# Substitutions in a minibinder against dynein axonemal light chain 1

The target is dynein axonemal light chain 1, from Bilateria.

Target sequence: MGDTLEELWISYNLIEKLKGINYFKKLKVLYMSNNLVNDWDEFMRLADLPLLADLAFVGNPLQEKCAPQSKWIQEVSKRLPDLKKVDGKMVTKAAEEE

Starting binder sequence: SKEIMKDIAERLLKAFAEPDFNAPRVIEEIAKKYPGIKHMKIEYDSKSGEIKAVILMNGVISFIKASKDGIDIEIRN

Nothing here is measured in a laboratory: every structure and every outcome is a computed prediction.

## 1. G36E

One would expect the G36E variant to bind the target more weakly than the starting design, our first incumbent. Binder Gly36 lies in a loop, where its backbone hydrogen-bonds to target Thr4. With glutamate, the complex cannot be modelled reliably. The loop may need a backbone shape that glycine adopts more easily, and Gly36 stays.

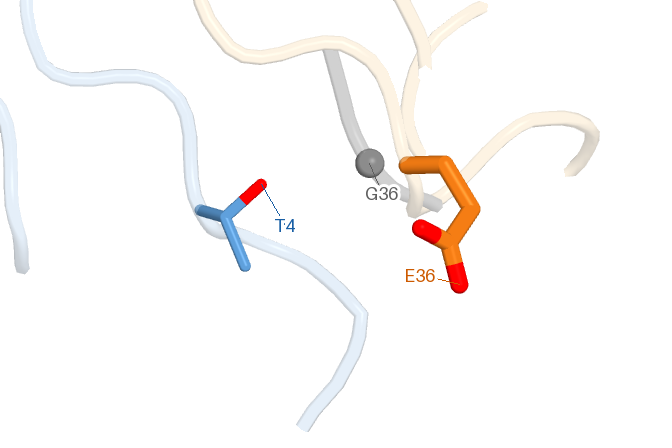
G36E beside target Thr4, with the old side chain in gray, the new one in orange and target residues in blue. Dashes in these pictures mark polar contacts in a single prediction; the text counts only contacts that most of the models share.

## 2. A23F

The A23F variant, set against the incumbent, is predicted to be a roughly equivalent binder. Ala23, in the binder's second helix, touches target Ile15, and phenylalanine reaches Ile10 as well. However, binder Phe21 loses target Leu14, and binder Ile27 loses target Leu8. Fitting the ring may cost as much as it gains, and the candidate is not kept.

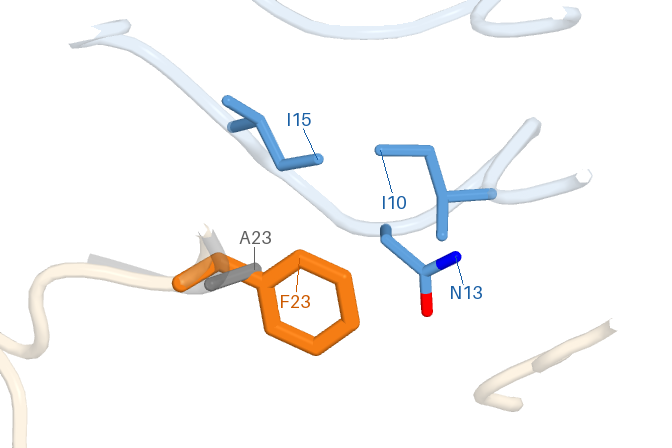
A23F with target Ile10, Asn13 and Ile15.

## 3. N22F

Once N22F is made, the modelled interaction remains about as strong as the incumbent's. Asn22, in a binder loop, only grazes target Lys17 and Lys19, whereas phenylalanine rests against target Asn13 and Ile15. Meanwhile, binder Ala23 and His39 lose contact with target Ile15 and Trp9, respectively. This looks like an even trade, and Asn22 remains.

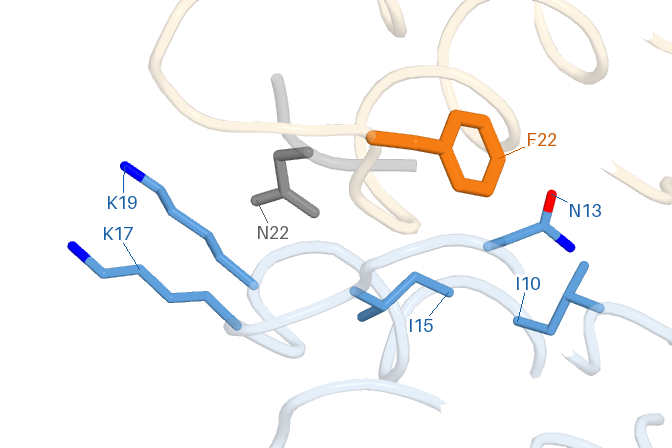
N22F among target Ile10, Asn13, Ile15, Lys17 and Lys19.

## 4. F16Q

The short version for F16Q: binding is predicted to worsen. Phe16, in the binder's first helix, lies against target Asn13. The glutamine candidate has no dependable placement on the target, so its contacts cannot be read. Although glutamine can in principle hydrogen-bond to asparagine, the aromatic ring may supply packing that a flexible amide cannot replace.

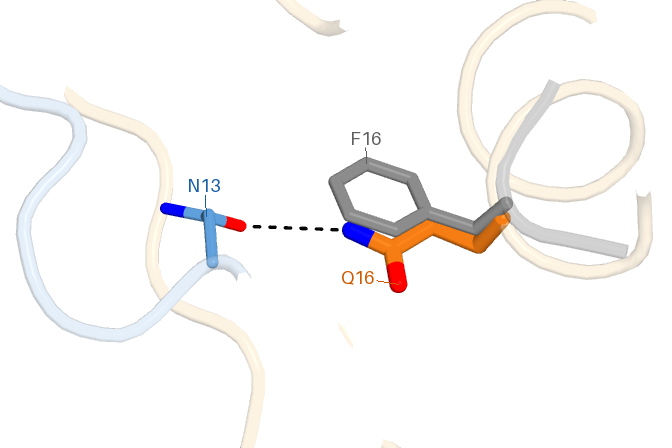
F16Q next to target Asn13.

## 5. A23L

One would expect the A23L variant to bind more tightly than the incumbent. Where the binder's alanine touches only target Ile15, leucine meets Ile10, Asn13 and Ile15. Leucine suits a helix and offers a nonpolar surface to the two isoleucines, and it plausibly fills this space with less disturbance than phenylalanine. A23L is carried forward.

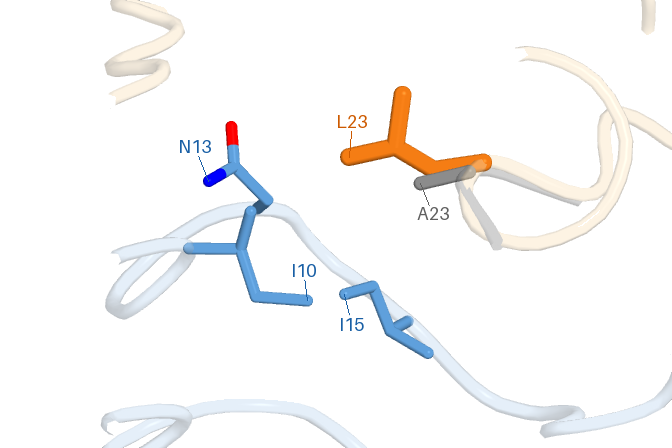
A23L with target Ile10, Asn13 and Ile15.

## 6. L23H

The L23H variant, set against the new incumbent, is predicted to be a far weaker binder. It gives up the leucine that contacts target Ile10, Asn13 and Ile15, and no trustworthy bound arrangement emerges. A polar imidazole ring is probably a poor partner for this largely hydrophobic patch. The binder keeps Leu23.

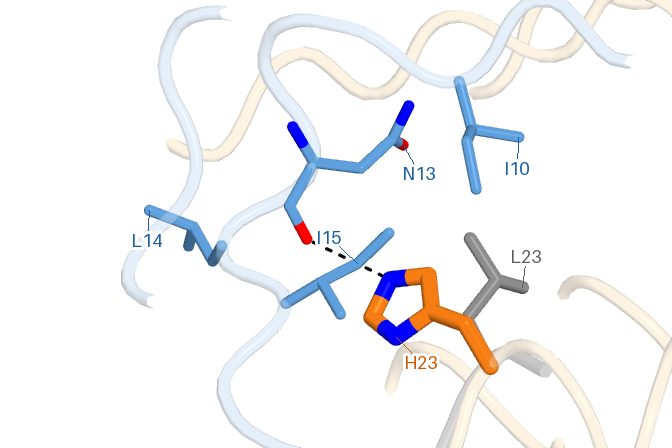
L23H near target Ile10, Asn13, Leu14 and Ile15.

## 7. I37K

Once I37K is made, the predicted interaction is severely undermined. Ile37 sits in the loop leading into the binder's first strand, and its backbone hydrogen-bonds to target Thr4 and Leu5. With lysine, the binder's position becomes uncertain. Lysine has the same backbone groups, so the cause may be indirect: a hydrophobic side chain could be needed to hold the loop in shape.

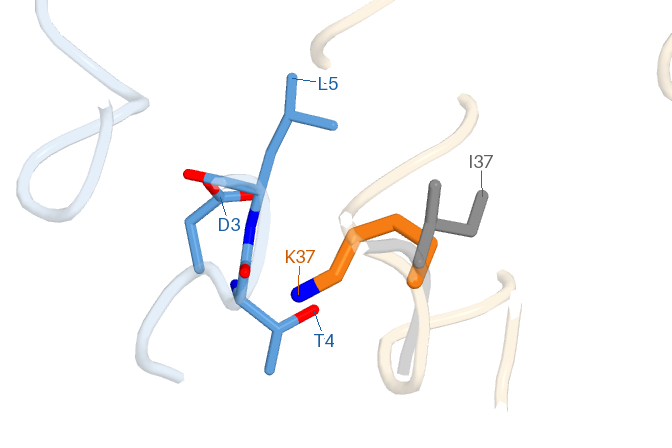
The I37K variant laid onto the earlier design's pose, with target Asp3, Thr4 and Leu5.

## 8. I27M

In brief, I27M is expected to bind less well. In the binder's second helix, isoleucine and methionine both contact target Leu8 and Phe24. Elsewhere, binder Pro24 gains target Ile21, while binder Met40 loses target Leu8. The longer, more flexible side chain may disturb the shared packing around that leucine, and Ile27 is retained.

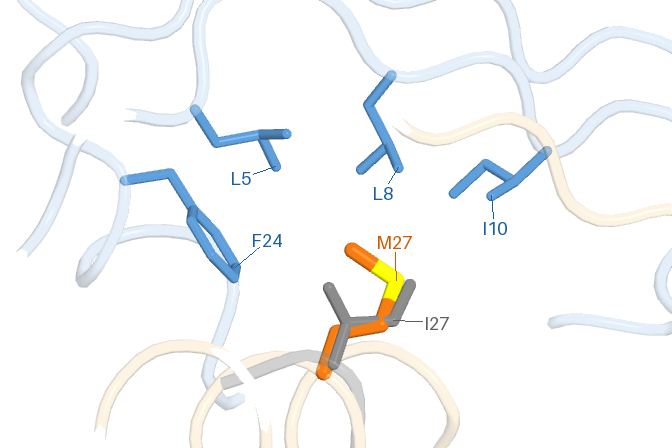
I27M among target Leu5, Leu8, Ile10 and Phe24.

## 9. K41Q

One would expect the K41Q variant to bind about as tightly as the incumbent. Lys41, on the binder's first strand, lies against target Trp9, and glutamine does the same. This suggests that a slender side chain alongside the indole ring matters more than a positive charge. With no clear gain, Lys41 stays.

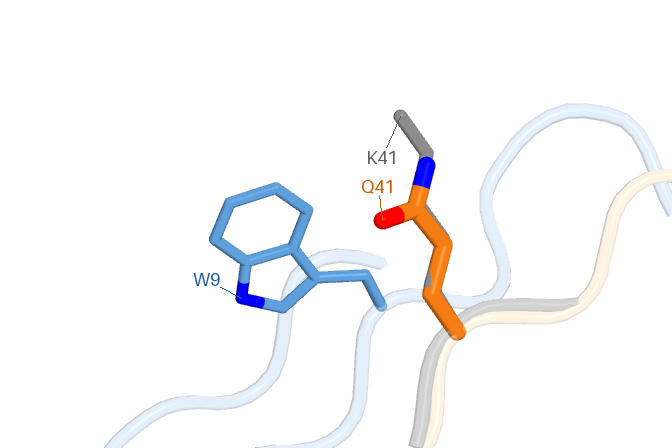
K41Q beside target Trp9.

## 10. H39K

The H39K variant, set against the incumbent, is predicted to be a stronger binder. His39, on the binder's first strand, hydrogen-bonds to target Glu7 and touches both Glu7 and Trp9. Lysine leaves the tryptophan but lies along the glutamate and forms a salt bridge with it. Pairing opposite charges probably outweighs what is lost. H39K joins A23L in the incumbent.

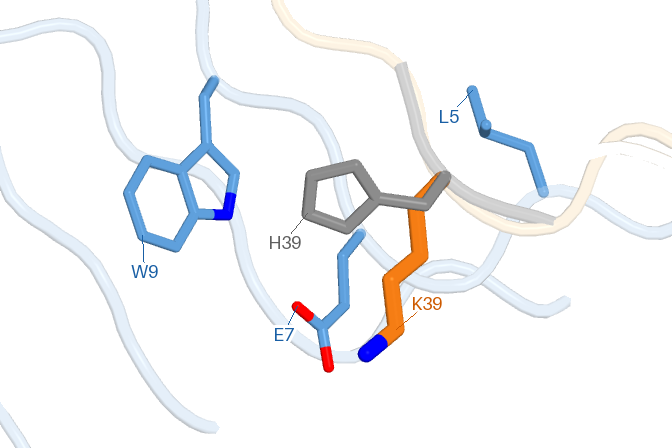
H39K with target Leu5, Glu7 and Trp9.

## 11. F16Y

Once F16Y is made, the modelled interaction is strengthened. Binder Phe16 simply rests on target Asn13, whereas tyrosine hydrogen-bonds to it, although the backbone of binder Tyr44 loses its own bond to that asparagine. Given the glutamine result, the benefit seems to need a polar group presented on an aromatic ring. The incumbent now carries F16Y/A23L/H39K.

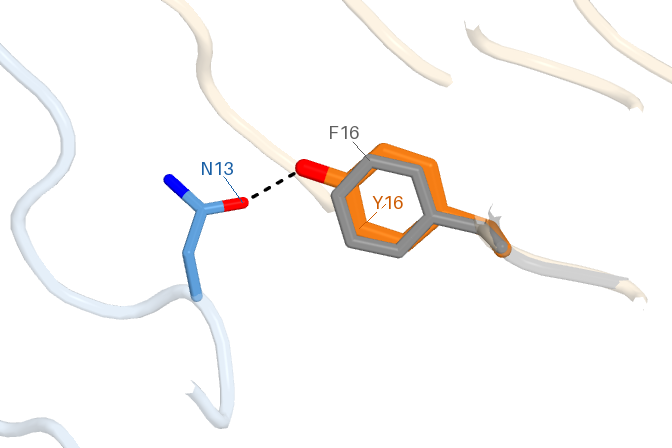
F16Y next to target Asn13.

## 12. E28L

The short version for E28L: weaker predicted binding. Glu28, in the binder's second helix, sits against target Tyr23, and leucine keeps that contact, so the contacts do not explain the decline. Glutamate's charge or its compatibility with water may be useful here.

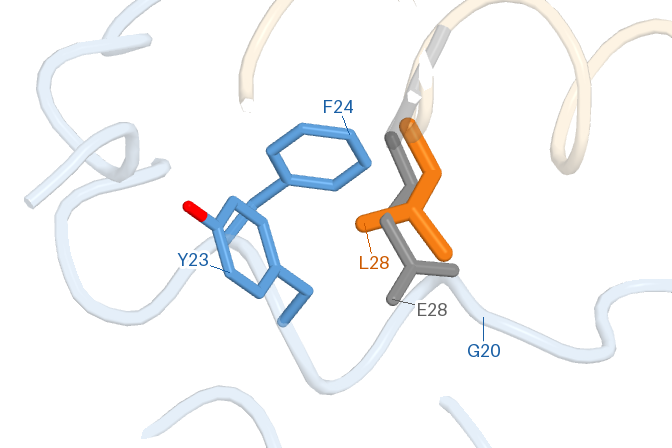
E28L with target Gly20, Tyr23 and Phe24.

## 13. L23H

One would expect L23H, now made alongside binder Tyr16 and Lys39, to bind more weakly than the incumbent. This time the contacts can be read: histidine touches target Asn13 and Ile15 and hydrogen-bonds to the Asn13 backbone. It lacks leucine's contact with target Ile10, however, and binder Pro24 shifts from target Ile15 to Gly20. The new hydrogen bond apparently cannot repay the lost nonpolar packing.

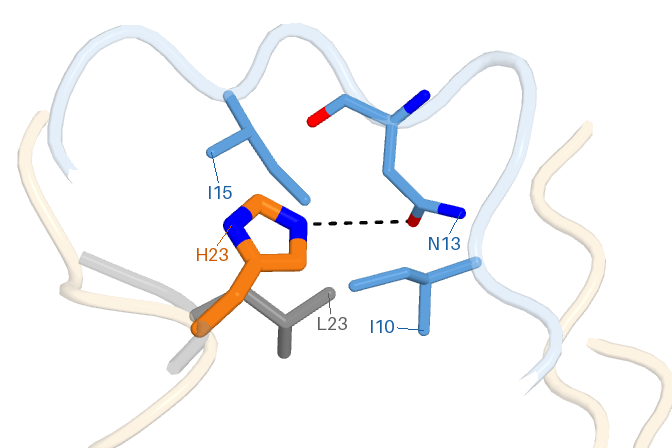
L23H with target Ile10, Asn13 and Ile15.

## 14. K41D

The K41D variant, set against the incumbent, is computed to be a weaker binder. Aspartate still touches target Trp9, but its neighbours on the binder strand adjust: Lys39 now meets that tryptophan too, and Met40 trades target Leu8 for Leu5. Aspartate is short, negatively charged and poorly suited to strands, any of which could unsettle this stretch.

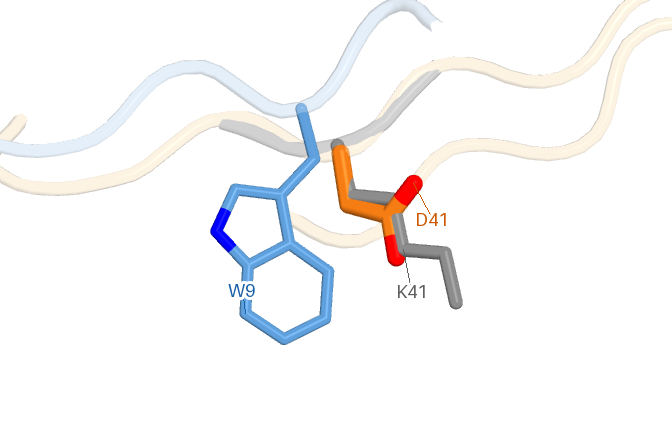
K41D beside target Trp9.

## 15. K41W

Once K41W is made, the predicted interaction is greatly weakened. The new tryptophan contacts target Trp9 just as lysine does, so the contacts leave this large drop unexplained. A bulky, rigid ring may fit less comfortably than the flexible chains of lysine and glutamine. The binder keeps Lys41.

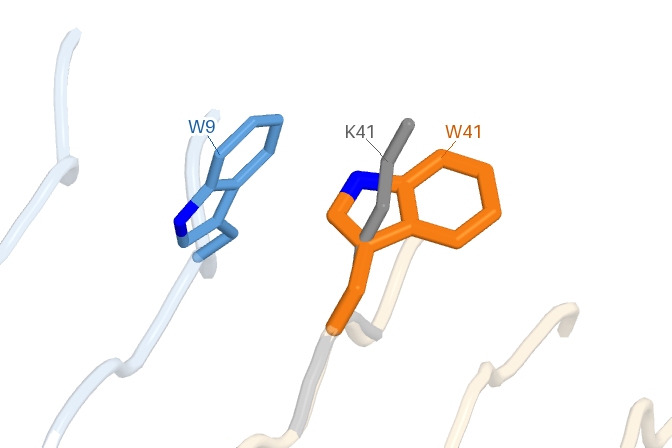
K41W beside target Trp9.

## 16. E28Y

For E28Y, the prediction is poorer binding. Tyrosine keeps glutamate's contact with target Tyr23 and adds target Phe24, but binder Lys32, one helical turn away, loses its hold on Tyr23. Displacing that lysine may contribute, though the leucine result suggests that removing glutamate has a cost of its own.

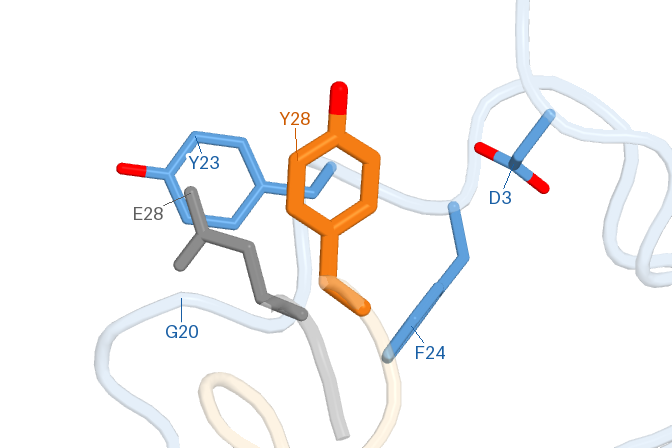
E28Y among target Asp3, Gly20, Tyr23 and Phe24.

## 17. I37M

One would expect the I37M variant to bind about as tightly as the incumbent. The binder loop keeps its backbone hydrogen bonds to target Thr4 and Leu5, and binder Ala31 gains contact with target Tyr23. Unlike lysine, methionine is uncharged and hydrophobic, so it may support the loop much as isoleucine does. The incumbent is unchanged.

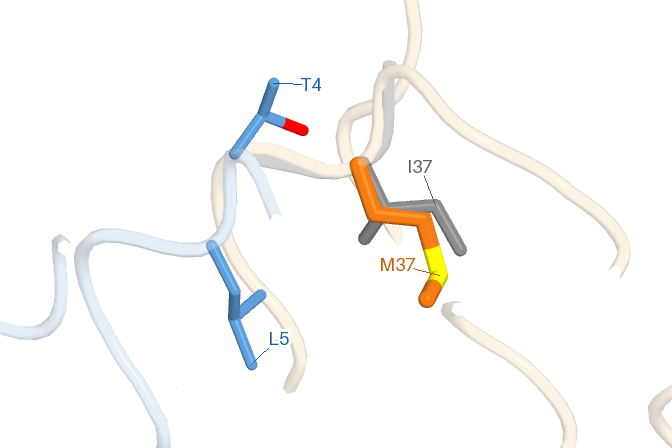
I37M with target Thr4 and Leu5.

## 18. I37V

The I37V variant, set against the incumbent, is predicted to be a weaker binder. As with methionine, the backbone bonds to target Thr4 and Leu5 persist and binder Ala31 reaches target Tyr23, so these contacts cannot explain the difference. Valine, one carbon smaller than isoleucine, may offer too little hydrophobic bulk to brace the loop.

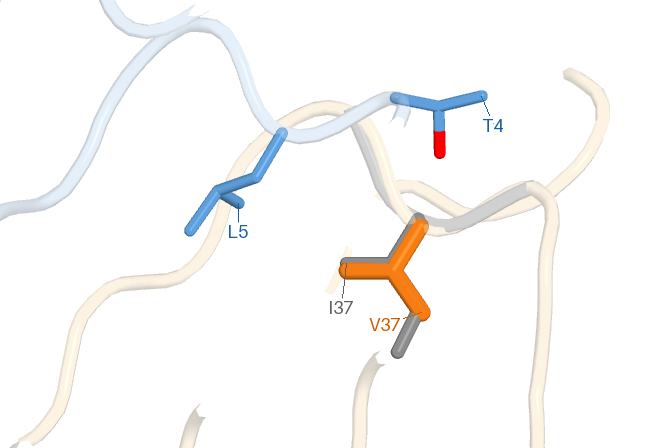
I37V with target Thr4 and Leu5.

## 19. E28H

Once E28H is made, the modelled interaction is undermined. Like tyrosine, histidine touches target Phe24 in addition to Tyr23, while binder Lys32 parts from Tyr23. Leucine, tyrosine and histidine all remove a negative charge, a possible common cause even though no salt bridge is seen for binder Glu28. The glutamate stays.

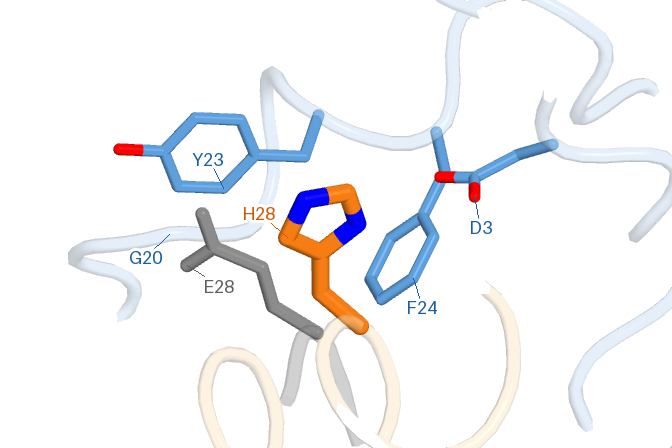
E28H among target Asp3, Gly20, Tyr23 and Phe24.

## What this target wants from a binder

The best design overall is candidate 11, F16Y/A23L/H39K. It is predicted to bind far better than the starting design, and its interface is modelled with confidence.

Final binder sequence: SKEIMKDIAERLLKAYAEPDFNLPRVIEEIAKKYPGIKKMKIEYDSKSGEIKAVILMNGVISFIKASKDGIDIEIRN

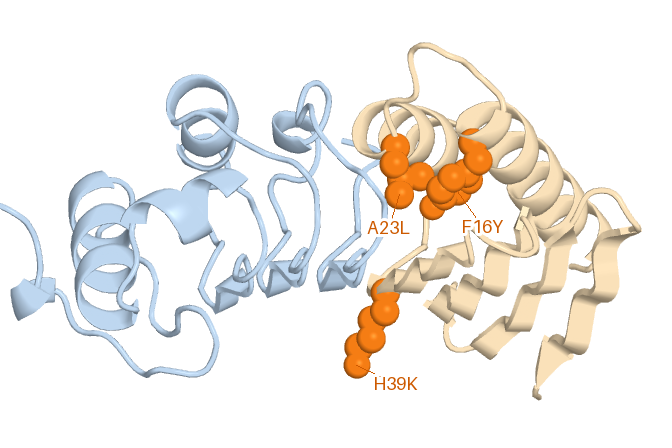
The whole final complex, with the target in pale blue, the binder in pale orange and the F16Y/A23L/H39K side chains as orange spheres.

The predictions favor a binder whose residues 36 to 42 run alongside the target, making backbone hydrogen bonds to its Thr4 to Asn13 stretch. The loop does best with glycine at 36 and an ample hydrophobic side chain, isoleucine or methionine, at 37. On the strand, the preferences are lysine at 39 to pair with target Glu7, and lysine or glutamine at 41 to lie along target Trp9.

On the binder's helices, the predictions favor tyrosine at 16 to hydrogen-bond with target Asn13, leucine at 23 against target Ile10 and Ile15, and isoleucine at 27 against target Leu8 and Phe24. Glutamate is preferred at 28, where it shares target Tyr23 with binder Lys32.

The binder substitutions to avoid are glutamine at 16, histidine at 23, methionine at 27, leucine or the tested aromatics at 28, glutamate at 36, lysine or valine at 37, and aspartate or tryptophan at 41. Extra bulk deserves caution, since rings that add contacts at 22, 23 or 28 while costing other binder residues theirs bring no predicted gain.